# Antibody Fv variants against a MazG catalytic core domain protein

The target was the NTP pyrophosphohydrolase MazG putative catalytic core domain-containing protein from Bacillota.

Target sequence: MDNAFKSVVTERQRQDIKWGEQNHRPMEWMGILGEEFGELCQAVNETHFNNGPEERVKGGYANMRAEAVQVAAVAISFIEALDRRYSAGDPDET

Starting Fv, numbered sequentially along each chain: VH: EVQLVQSGAEVKKPGESLKISCKGSGYISLRSLFGWVRQMPGKGLEWMGIIMLLDSSTRYSPSFQGQVTISADKSITTAYLQWSSLKASDTAMYYCARDGDKGYSYLHHWGQGTLVTVSS VL: DIVMTQTPLSSPVTLGQPASISCRSSQSLTVSYDLTHLYWLQQRPGQPPRLLIYEASNRVSGVPDRFSGSGAGTDFTLKISRVEAEDVGVYYCMQRLQPPLTFGGGTKVEIK

All structures and effects were computed by structure prediction, and none was measured in a laboratory.

## Round 1: alanine in place of VH Ser29

VH Ser29, in CDR-H1, only grazed target Glu35. On a first computed pass, the alanine replacement seemed neutral for binding. Alanine made the same marginal contact, suggesting that the hydroxyl contributed little. The starting design remained the running best.

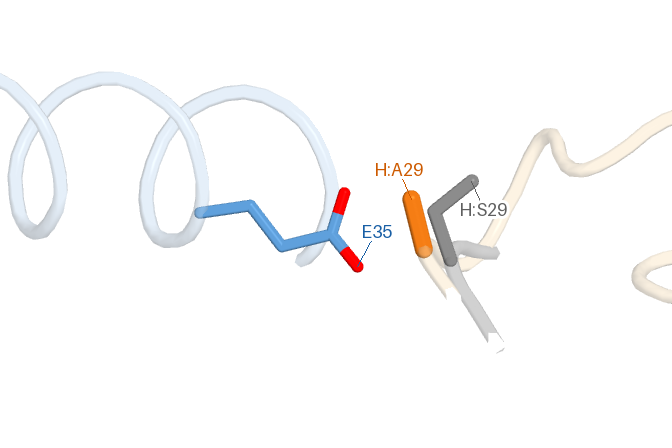
Alanine (orange) in place of VH Ser29 (gray), with target Glu35 (blue). Dashes in these pictures mark polar contacts in a single prediction; only those that persist from model to model count as bonds in the text.

## Round 2: tyrosine in place of VH Leu30, tryptophan in place of VH Arg31, isoleucine in place of VL His37

In CDR-H1, VH Leu30 lay against target Gly31, Ile32 and Glu35, with a backbone hydrogen bond to Glu35. VH Arg31 rested on target Trp19 and Ile32, hydrogen-bonding to Gln22 and, through its backbone, to Trp19. VL His37, in CDR-L1, contacted target Ile17.

Predicted binding was impaired, and the variant was set aside. It could not be placed reliably on the target. Two bulky rings may have crowded CDR-H1, but the effects of the replacements were not separable.

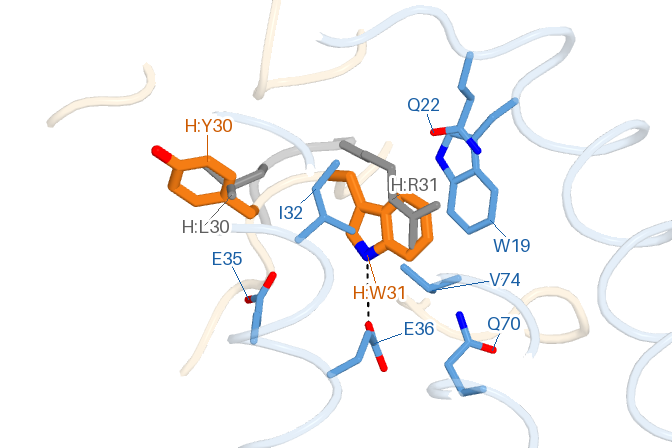
Tryptophan in place of VH Arg31 and tyrosine in place of VH Leu30, with target Trp19, Gln22, Ile32 and Glu35.

## Round 3: isoleucine in place of VH Leu30

This replacement shifted the branch point of the side chain covering target Gly31, Ile32 and Glu35. Adopting it was predicted to leave binding about the same, so leucine stayed. Isoleucine reproduced the packing and the backbone hydrogen bond, suggesting that this helical surface accepted either aliphatic shape.

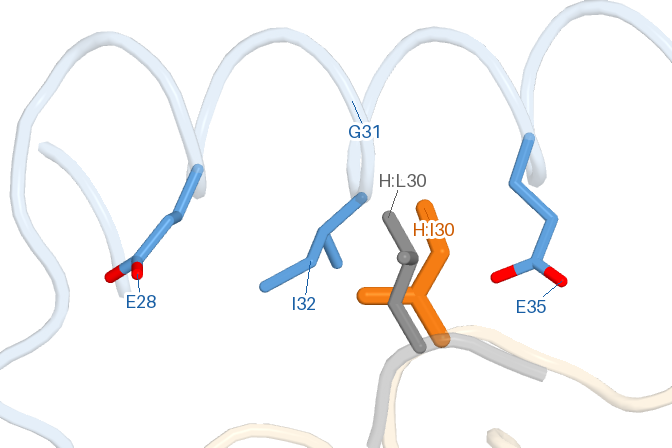
Isoleucine in place of VH Leu30, with target Glu28, Gly31, Ile32 and Glu35.

## Round 4: lysine in place of VH Arg31, tryptophan in place of VL Leu35, aspartate in place of VL Glu55

VH Arg31 engaged target Trp19, Gln22 and Ile32. VL Leu35, in CDR-L1, sat against target Thr10 and Arg14, and VL Glu55, in CDR-L2, formed a salt bridge with that same arginine.

The variant lost much of its predicted affinity and was dropped. No dependable pose emerged. Both charges were conserved, so shorter reach or the bulk of tryptophan may have been responsible.

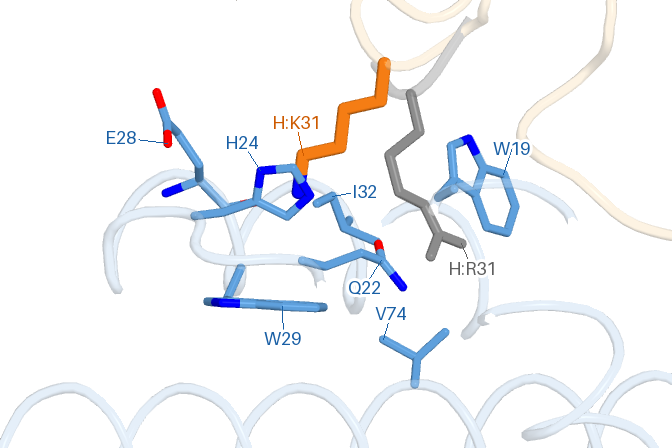
Lysine in place of VH Arg31, overlaid on the earlier pose, with target Trp19, Gln22 and Ile32.

## Round 5: arginine in place of VL Glu55

Here only VL Glu55, the salt-bridge partner of target Arg14, was replaced. In the calculation, arginine seemed to hurt binding severely, and glutamate was retained. The new contacts were uncertain, but reversing the charge probably turned attraction to target Arg14 into repulsion.

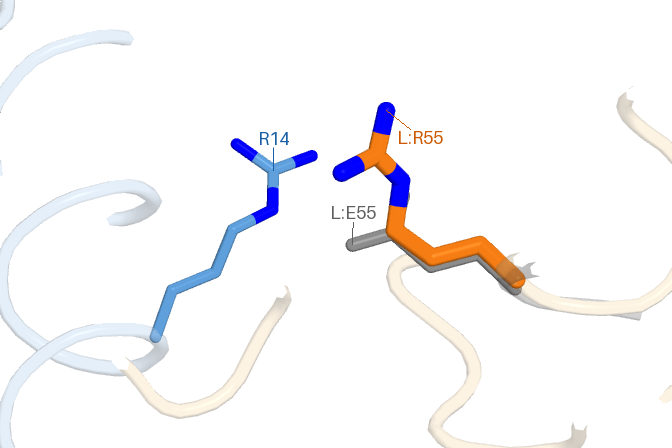
Arginine in place of VL Glu55, overlaid on the earlier pose, with target Arg14.

## Round 6: histidine in place of VH Leu30, tyrosine in place of VH Arg31, histidine in place of VL Arg96

VH Leu30 and VH Arg31 both touched target Ile32, while VL Arg96, in CDR-L3, hydrogen-bonded to the backbone of target Lys18. Modelled binding was greatly impaired, and the running best stood. No pose was trustworthy. As in round 2, rings may have fitted CDR-H1 poorly, although no replacement was isolated.

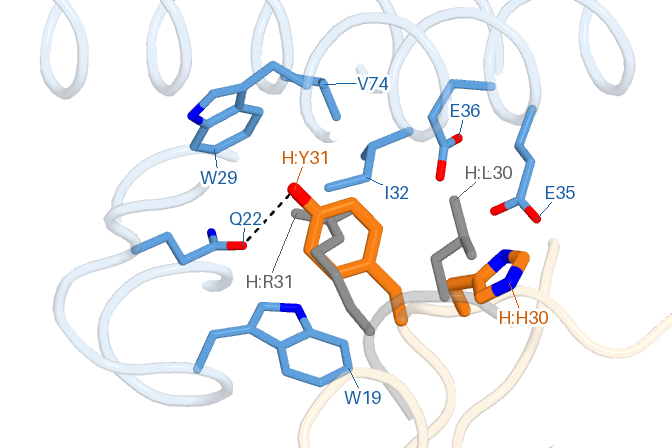
Tyrosine in place of VH Arg31 and histidine in place of VH Leu30, with target Trp19, Gln22, Ile32 and Glu35.

## Round 7: aspartate in place of VH Arg31

VH Arg31, which spanned target Trp19 and Ile32 and bonded to Gln22, was replaced alone. Taking on aspartate was predicted to cause a large loss of binding, so arginine stayed. The complex was poorly defined. A short acidic side chain probably could neither cover the nonpolar surface nor reproduce the hydrogen bond.

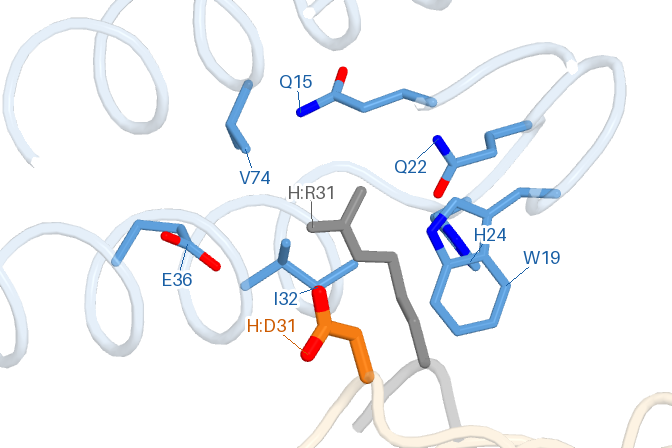
Aspartate in place of VH Arg31, with target Trp19, Gln22, Ile32 and Glu36.

## Round 8: glutamate in place of VH Lys102

VH Lys102, in CDR-H3, formed salt bridges with target Glu39 and Glu67 and a backbone hydrogen bond with target Lys18. The glutamate variant lost predicted affinity heavily and was discarded. Although its placement was unreliable, the likely cause was a negative charge facing an acidic cluster that lysine had complemented.

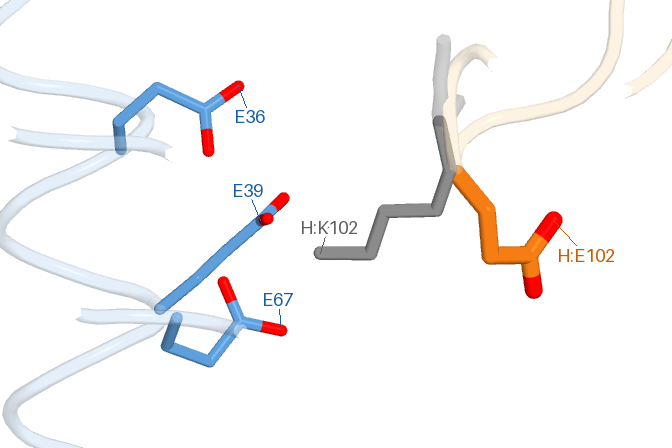
Glutamate in place of VH Lys102, overlaid on the earlier pose, with target Glu36, Glu39 and Glu67.

## Round 9: glutamine in place of VH Arg31, serine in place of VH Asp55, leucine in place of VH Tyr106

VH Arg31 contacted target Trp19, Gln22 and Ile32, whereas VH Asp55, in CDR-H2, had no consistent partner. VH Tyr106, in CDR-H3, leaned on target Lys18.

In the prediction, the set seemed to hurt binding, and it was not kept. Without a reliable pose, the cause remained open. Losing either the arginine contacts or the aromatic surface beside target Lys18 could have contributed.

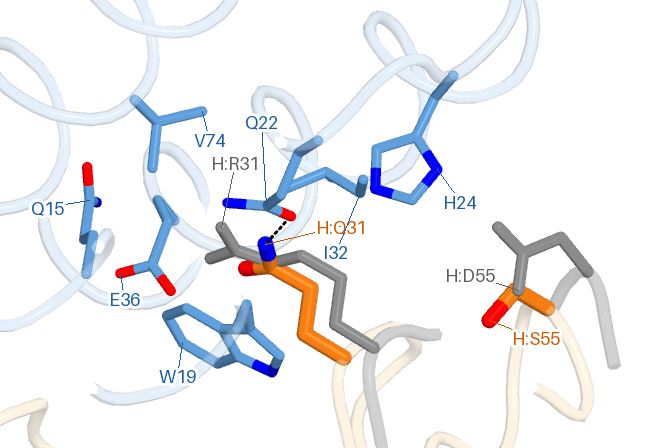
Glutamine in place of VH Arg31 and serine in place of VH Asp55, with target Trp19, Gln22, His24 and Ile32.

## Round 10: aspartate in place of VH Lys102, alanine in place of VL Ser32

VH Lys102 paired with target Glu39 and Glu67, and VL Ser32, in CDR-L1, brushed target Gln13. Computed binding was impaired, and neither replacement was retained. The pose was uncertain, but the result was consistent with round 8, where an acid at VH position 102 was unfavorable by itself.

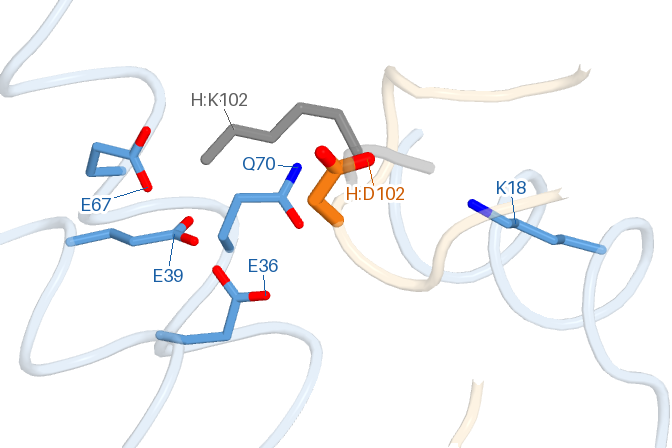
Aspartate in place of VH Lys102, overlaid on the earlier pose, with target Lys18, Glu36, Glu39 and Glu67.

## Round 11: asparagine in place of VH Asp55, proline in place of VH Gly100, isoleucine in place of VL Ser32

VH Asp55 lacked a stable contact, VH Gly100 in CDR-H3 made a backbone hydrogen bond to target Lys18, and VL Ser32 just reached target Gln13. Adopting all three replacements was predicted to make little difference to binding, and the running best stood.

Proline preserved the backbone bond, isoleucine settled against target Gln13, and asparagine skimmed target His24. VH Asp101 also came close to target Glu35, and these like charges may have offset any gain.

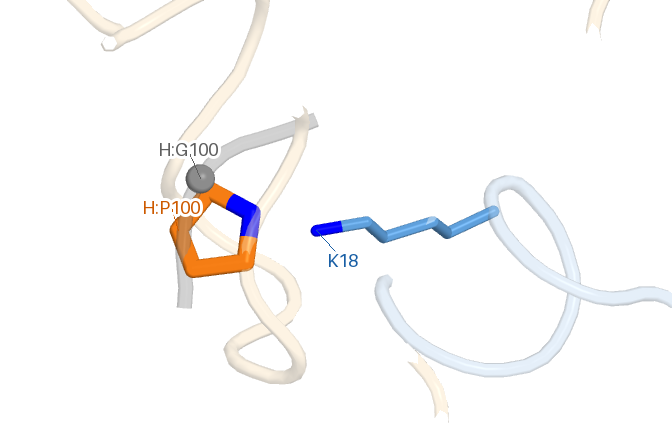
Proline in place of VH Gly100, with target Lys18.

## Round 12: alanine in place of VH Ser29, glutamate in place of VL Tyr33, alanine in place of VL Arg96

VH Ser29 grazed target Glu35, VL Tyr33 in CDR-L1 lay against target Lys6 and Val9, and VL Arg96 bonded to the backbone of target Lys18. The variant gained predicted affinity and became the running best.

VL Glu33 formed a salt bridge with target Lys6. VL Ala96 gave up the hydrogen bond and only brushed target Ile17, while VH Asp99 acquired a salt bridge with target Lys18. Better charge pairing plausibly explained the gain. VH Ala29 kept its marginal contact and had been neutral alone, which pointed to the VL replacements without distinguishing between them.

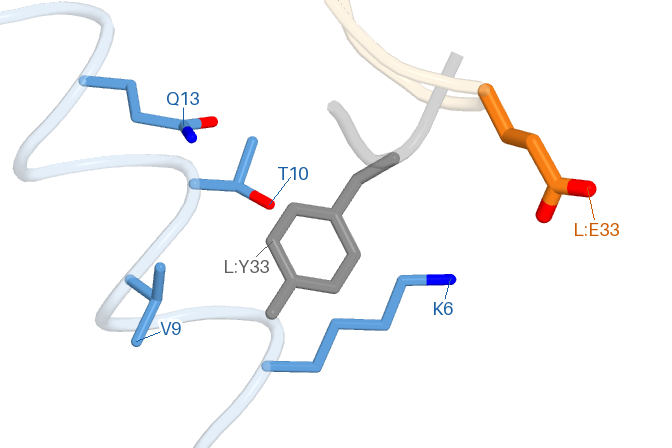
Glutamate in place of VL Tyr33, with target Lys6, Val9, Thr10 and Gln13.

## Round 13: tyrosine in place of VL Pro99

VL Pro99, in CDR-L3, had no lasting contact with the target. In the calculation, tyrosine seemed to help binding, and it was carried forward. It hydrogen-bonded to the backbone of target Lys18, so its longer side chain may have restored the kind of interaction lost with VL Arg96.

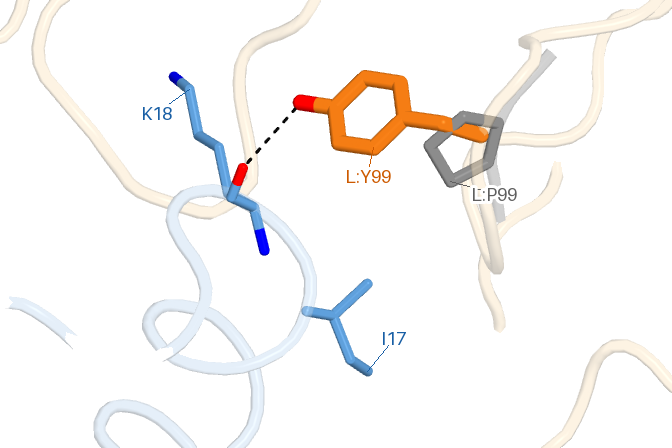
Tyrosine in place of VL Pro99, with target Ile17 and Lys18.

## Round 14: phenylalanine in place of VH Arg31

VH Arg31 still lay across target Trp19 and Ile32 and bonded to Gln22. Predicted binding was sharply impaired by phenylalanine, and arginine was retained.

The ring kept both packing contacts and the backbone bond to target Trp19, and VL Tyr99 gained contact with target Lys18. However, the hydrogen bond to target Gln22 disappeared. Packing alone therefore appeared insufficient, with arginine's polar tip, its charge or both probably required.

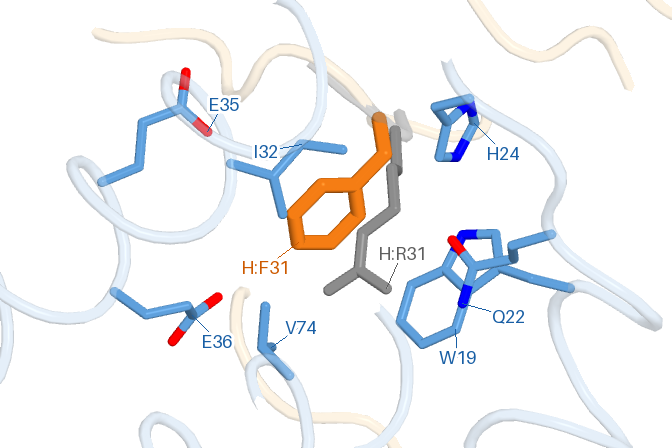
Phenylalanine in place of VH Arg31, with target Trp19, Gln22 and Ile32.

## Round 15: leucine in place of VH Arg59 and of VL His37

VH Arg59, in CDR-H2, had no regular target partner, while VL His37 touched target Ile17. Taking on both leucines was predicted to improve binding, and the variant became the running best.

VL Leu37 rested on target Ile17, and VH Leu59 still made no steady contact. An aliphatic partner may have suited the isoleucine better than polar histidine did, but the unchanged contacts did not establish which replacement mattered.

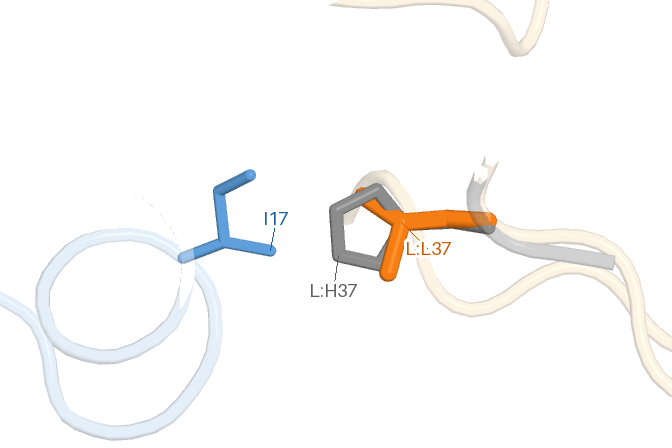
Leucine in place of VL His37, with target Ile17.

## Round 16: histidine in place of VH Ala29

VH Ala29 scarcely reached target Glu35. The histidine variant roughly kept its predicted affinity and was not adopted. Histidine pressed against target Glu35 and hydrogen-bonded to target Glu39. These added contacts brought no evident benefit, perhaps because they only repaid the cost of displacing water from polar groups.

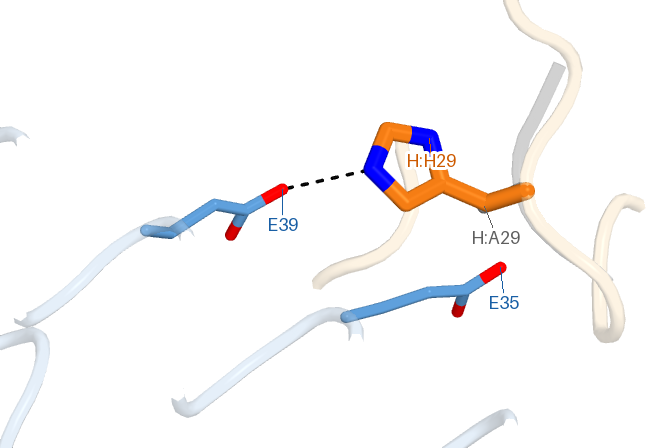
Histidine in place of VH Ala29, with target Glu35 and Glu39.

## Round 17: methionine in place of VL Leu37

VL Leu37 sat against target Ile17. In the prediction, methionine seemed neutral for binding, so leucine stayed. Methionine maintained the contact, suggesting that either medium-sized nonpolar side chain could serve there.

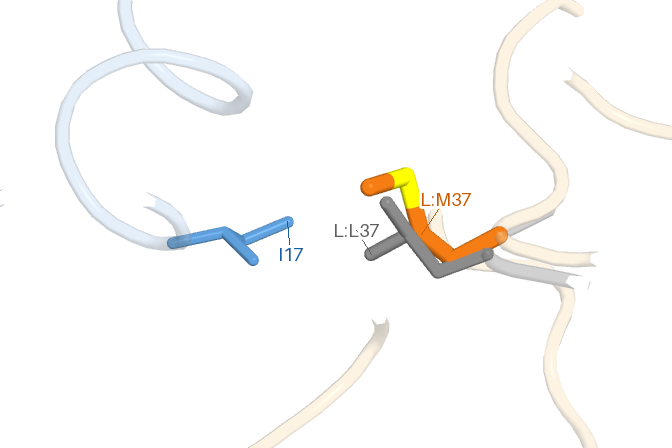
Methionine in place of VL Leu37, with target Ile17.

## Round 18: aspartate in place of VH Arg31, valine in place of VH Leu33, glutamate in place of VH Gly103

VH Arg31 engaged target Trp19, Gln22 and Ile32, and nearby VH Leu33 covered target Lys18 and Trp19. VH Gly103, in CDR-H3, lightly touched target Glu11, Arg14 and Lys18.

Modelled binding was greatly impaired, and the variant was discarded. No reliable pose was obtained. The aspartate, strongly unfavorable alone in round 7, may have been enough to cause the loss, leaving the other effects unknown.

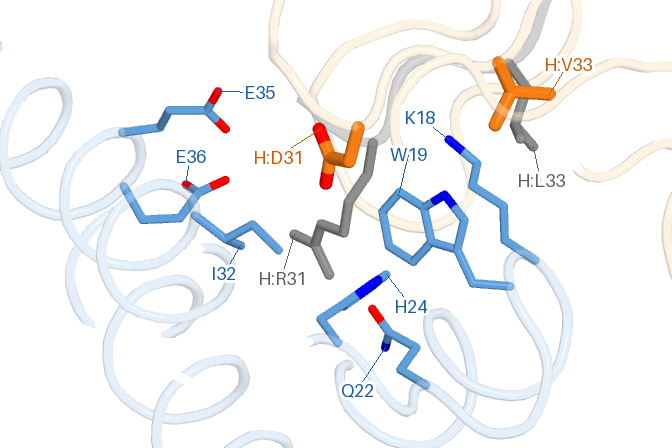
Aspartate in place of VH Arg31 and valine in place of VH Leu33, overlaid on the earlier pose, with target Lys18, Trp19, Gln22 and Ile32.

## Final design and target preferences

The best design overall came from round 15: VH: EVQLVQSGAEVKKPGESLKISCKGSGYIALRSLFGWVRQMPGKGLEWMGIIMLLDSSTLYSPSFQGQVTISADKSITTAYLQWSSLKASDTAMYYCARDGDKGYSYLHHWGQGTLVTVSS VL: DIVMTQTPLSSPVTLGQPASISCRSSQSLTVSEDLTLLYWLQQRPGQPPRLLIYEASNRVSGVPDRFSGSGAGTDFTLKISRVEAEDVGVYYCMQALQYPLTFGGGTKVEIK

It differed from the start by VH Ala29 and Leu59 and by VL Glu33, Leu37, Ala96 and Tyr99. Its predicted binding was far better than that of the start, and its interface was modelled with moderate confidence.

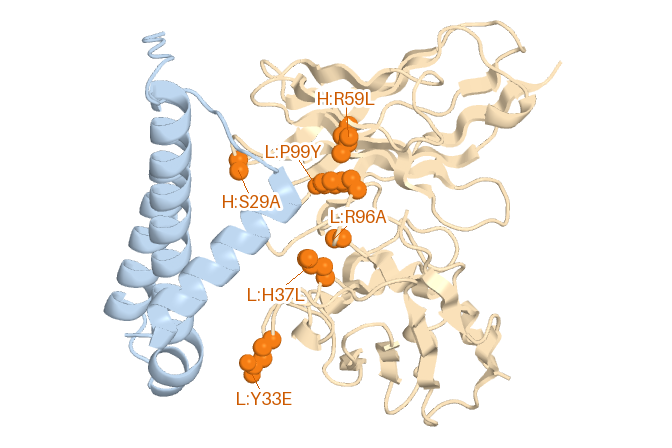
The final complex, with the target pale blue, the binder pale orange and side chains that differ from the start as orange spheres.

The predictions favored arginine at VH position 31, which combined packing against target Trp19 and Ile32 with a hydrogen bond to Gln22. They also favored complementary charges: VH Lys102 against target Glu36, Glu39 and Glu67, and VL Glu55 against target Arg14. The final model further paired VL Glu33 and Asp34 with target Lys6, and VH Asp99 with target Lys18, although these pairs were not tested individually.

Around those contacts, the predictions favored tyrosine at VL position 99 to reach the backbone of target Lys18. They accepted leucine or isoleucine at VH position 30 against target Ile32, and leucine or methionine at VL position 37 against target Ile17. They disfavored charge reversal at VH position 102 or VL position 55, and every variant that gave up VH Arg31.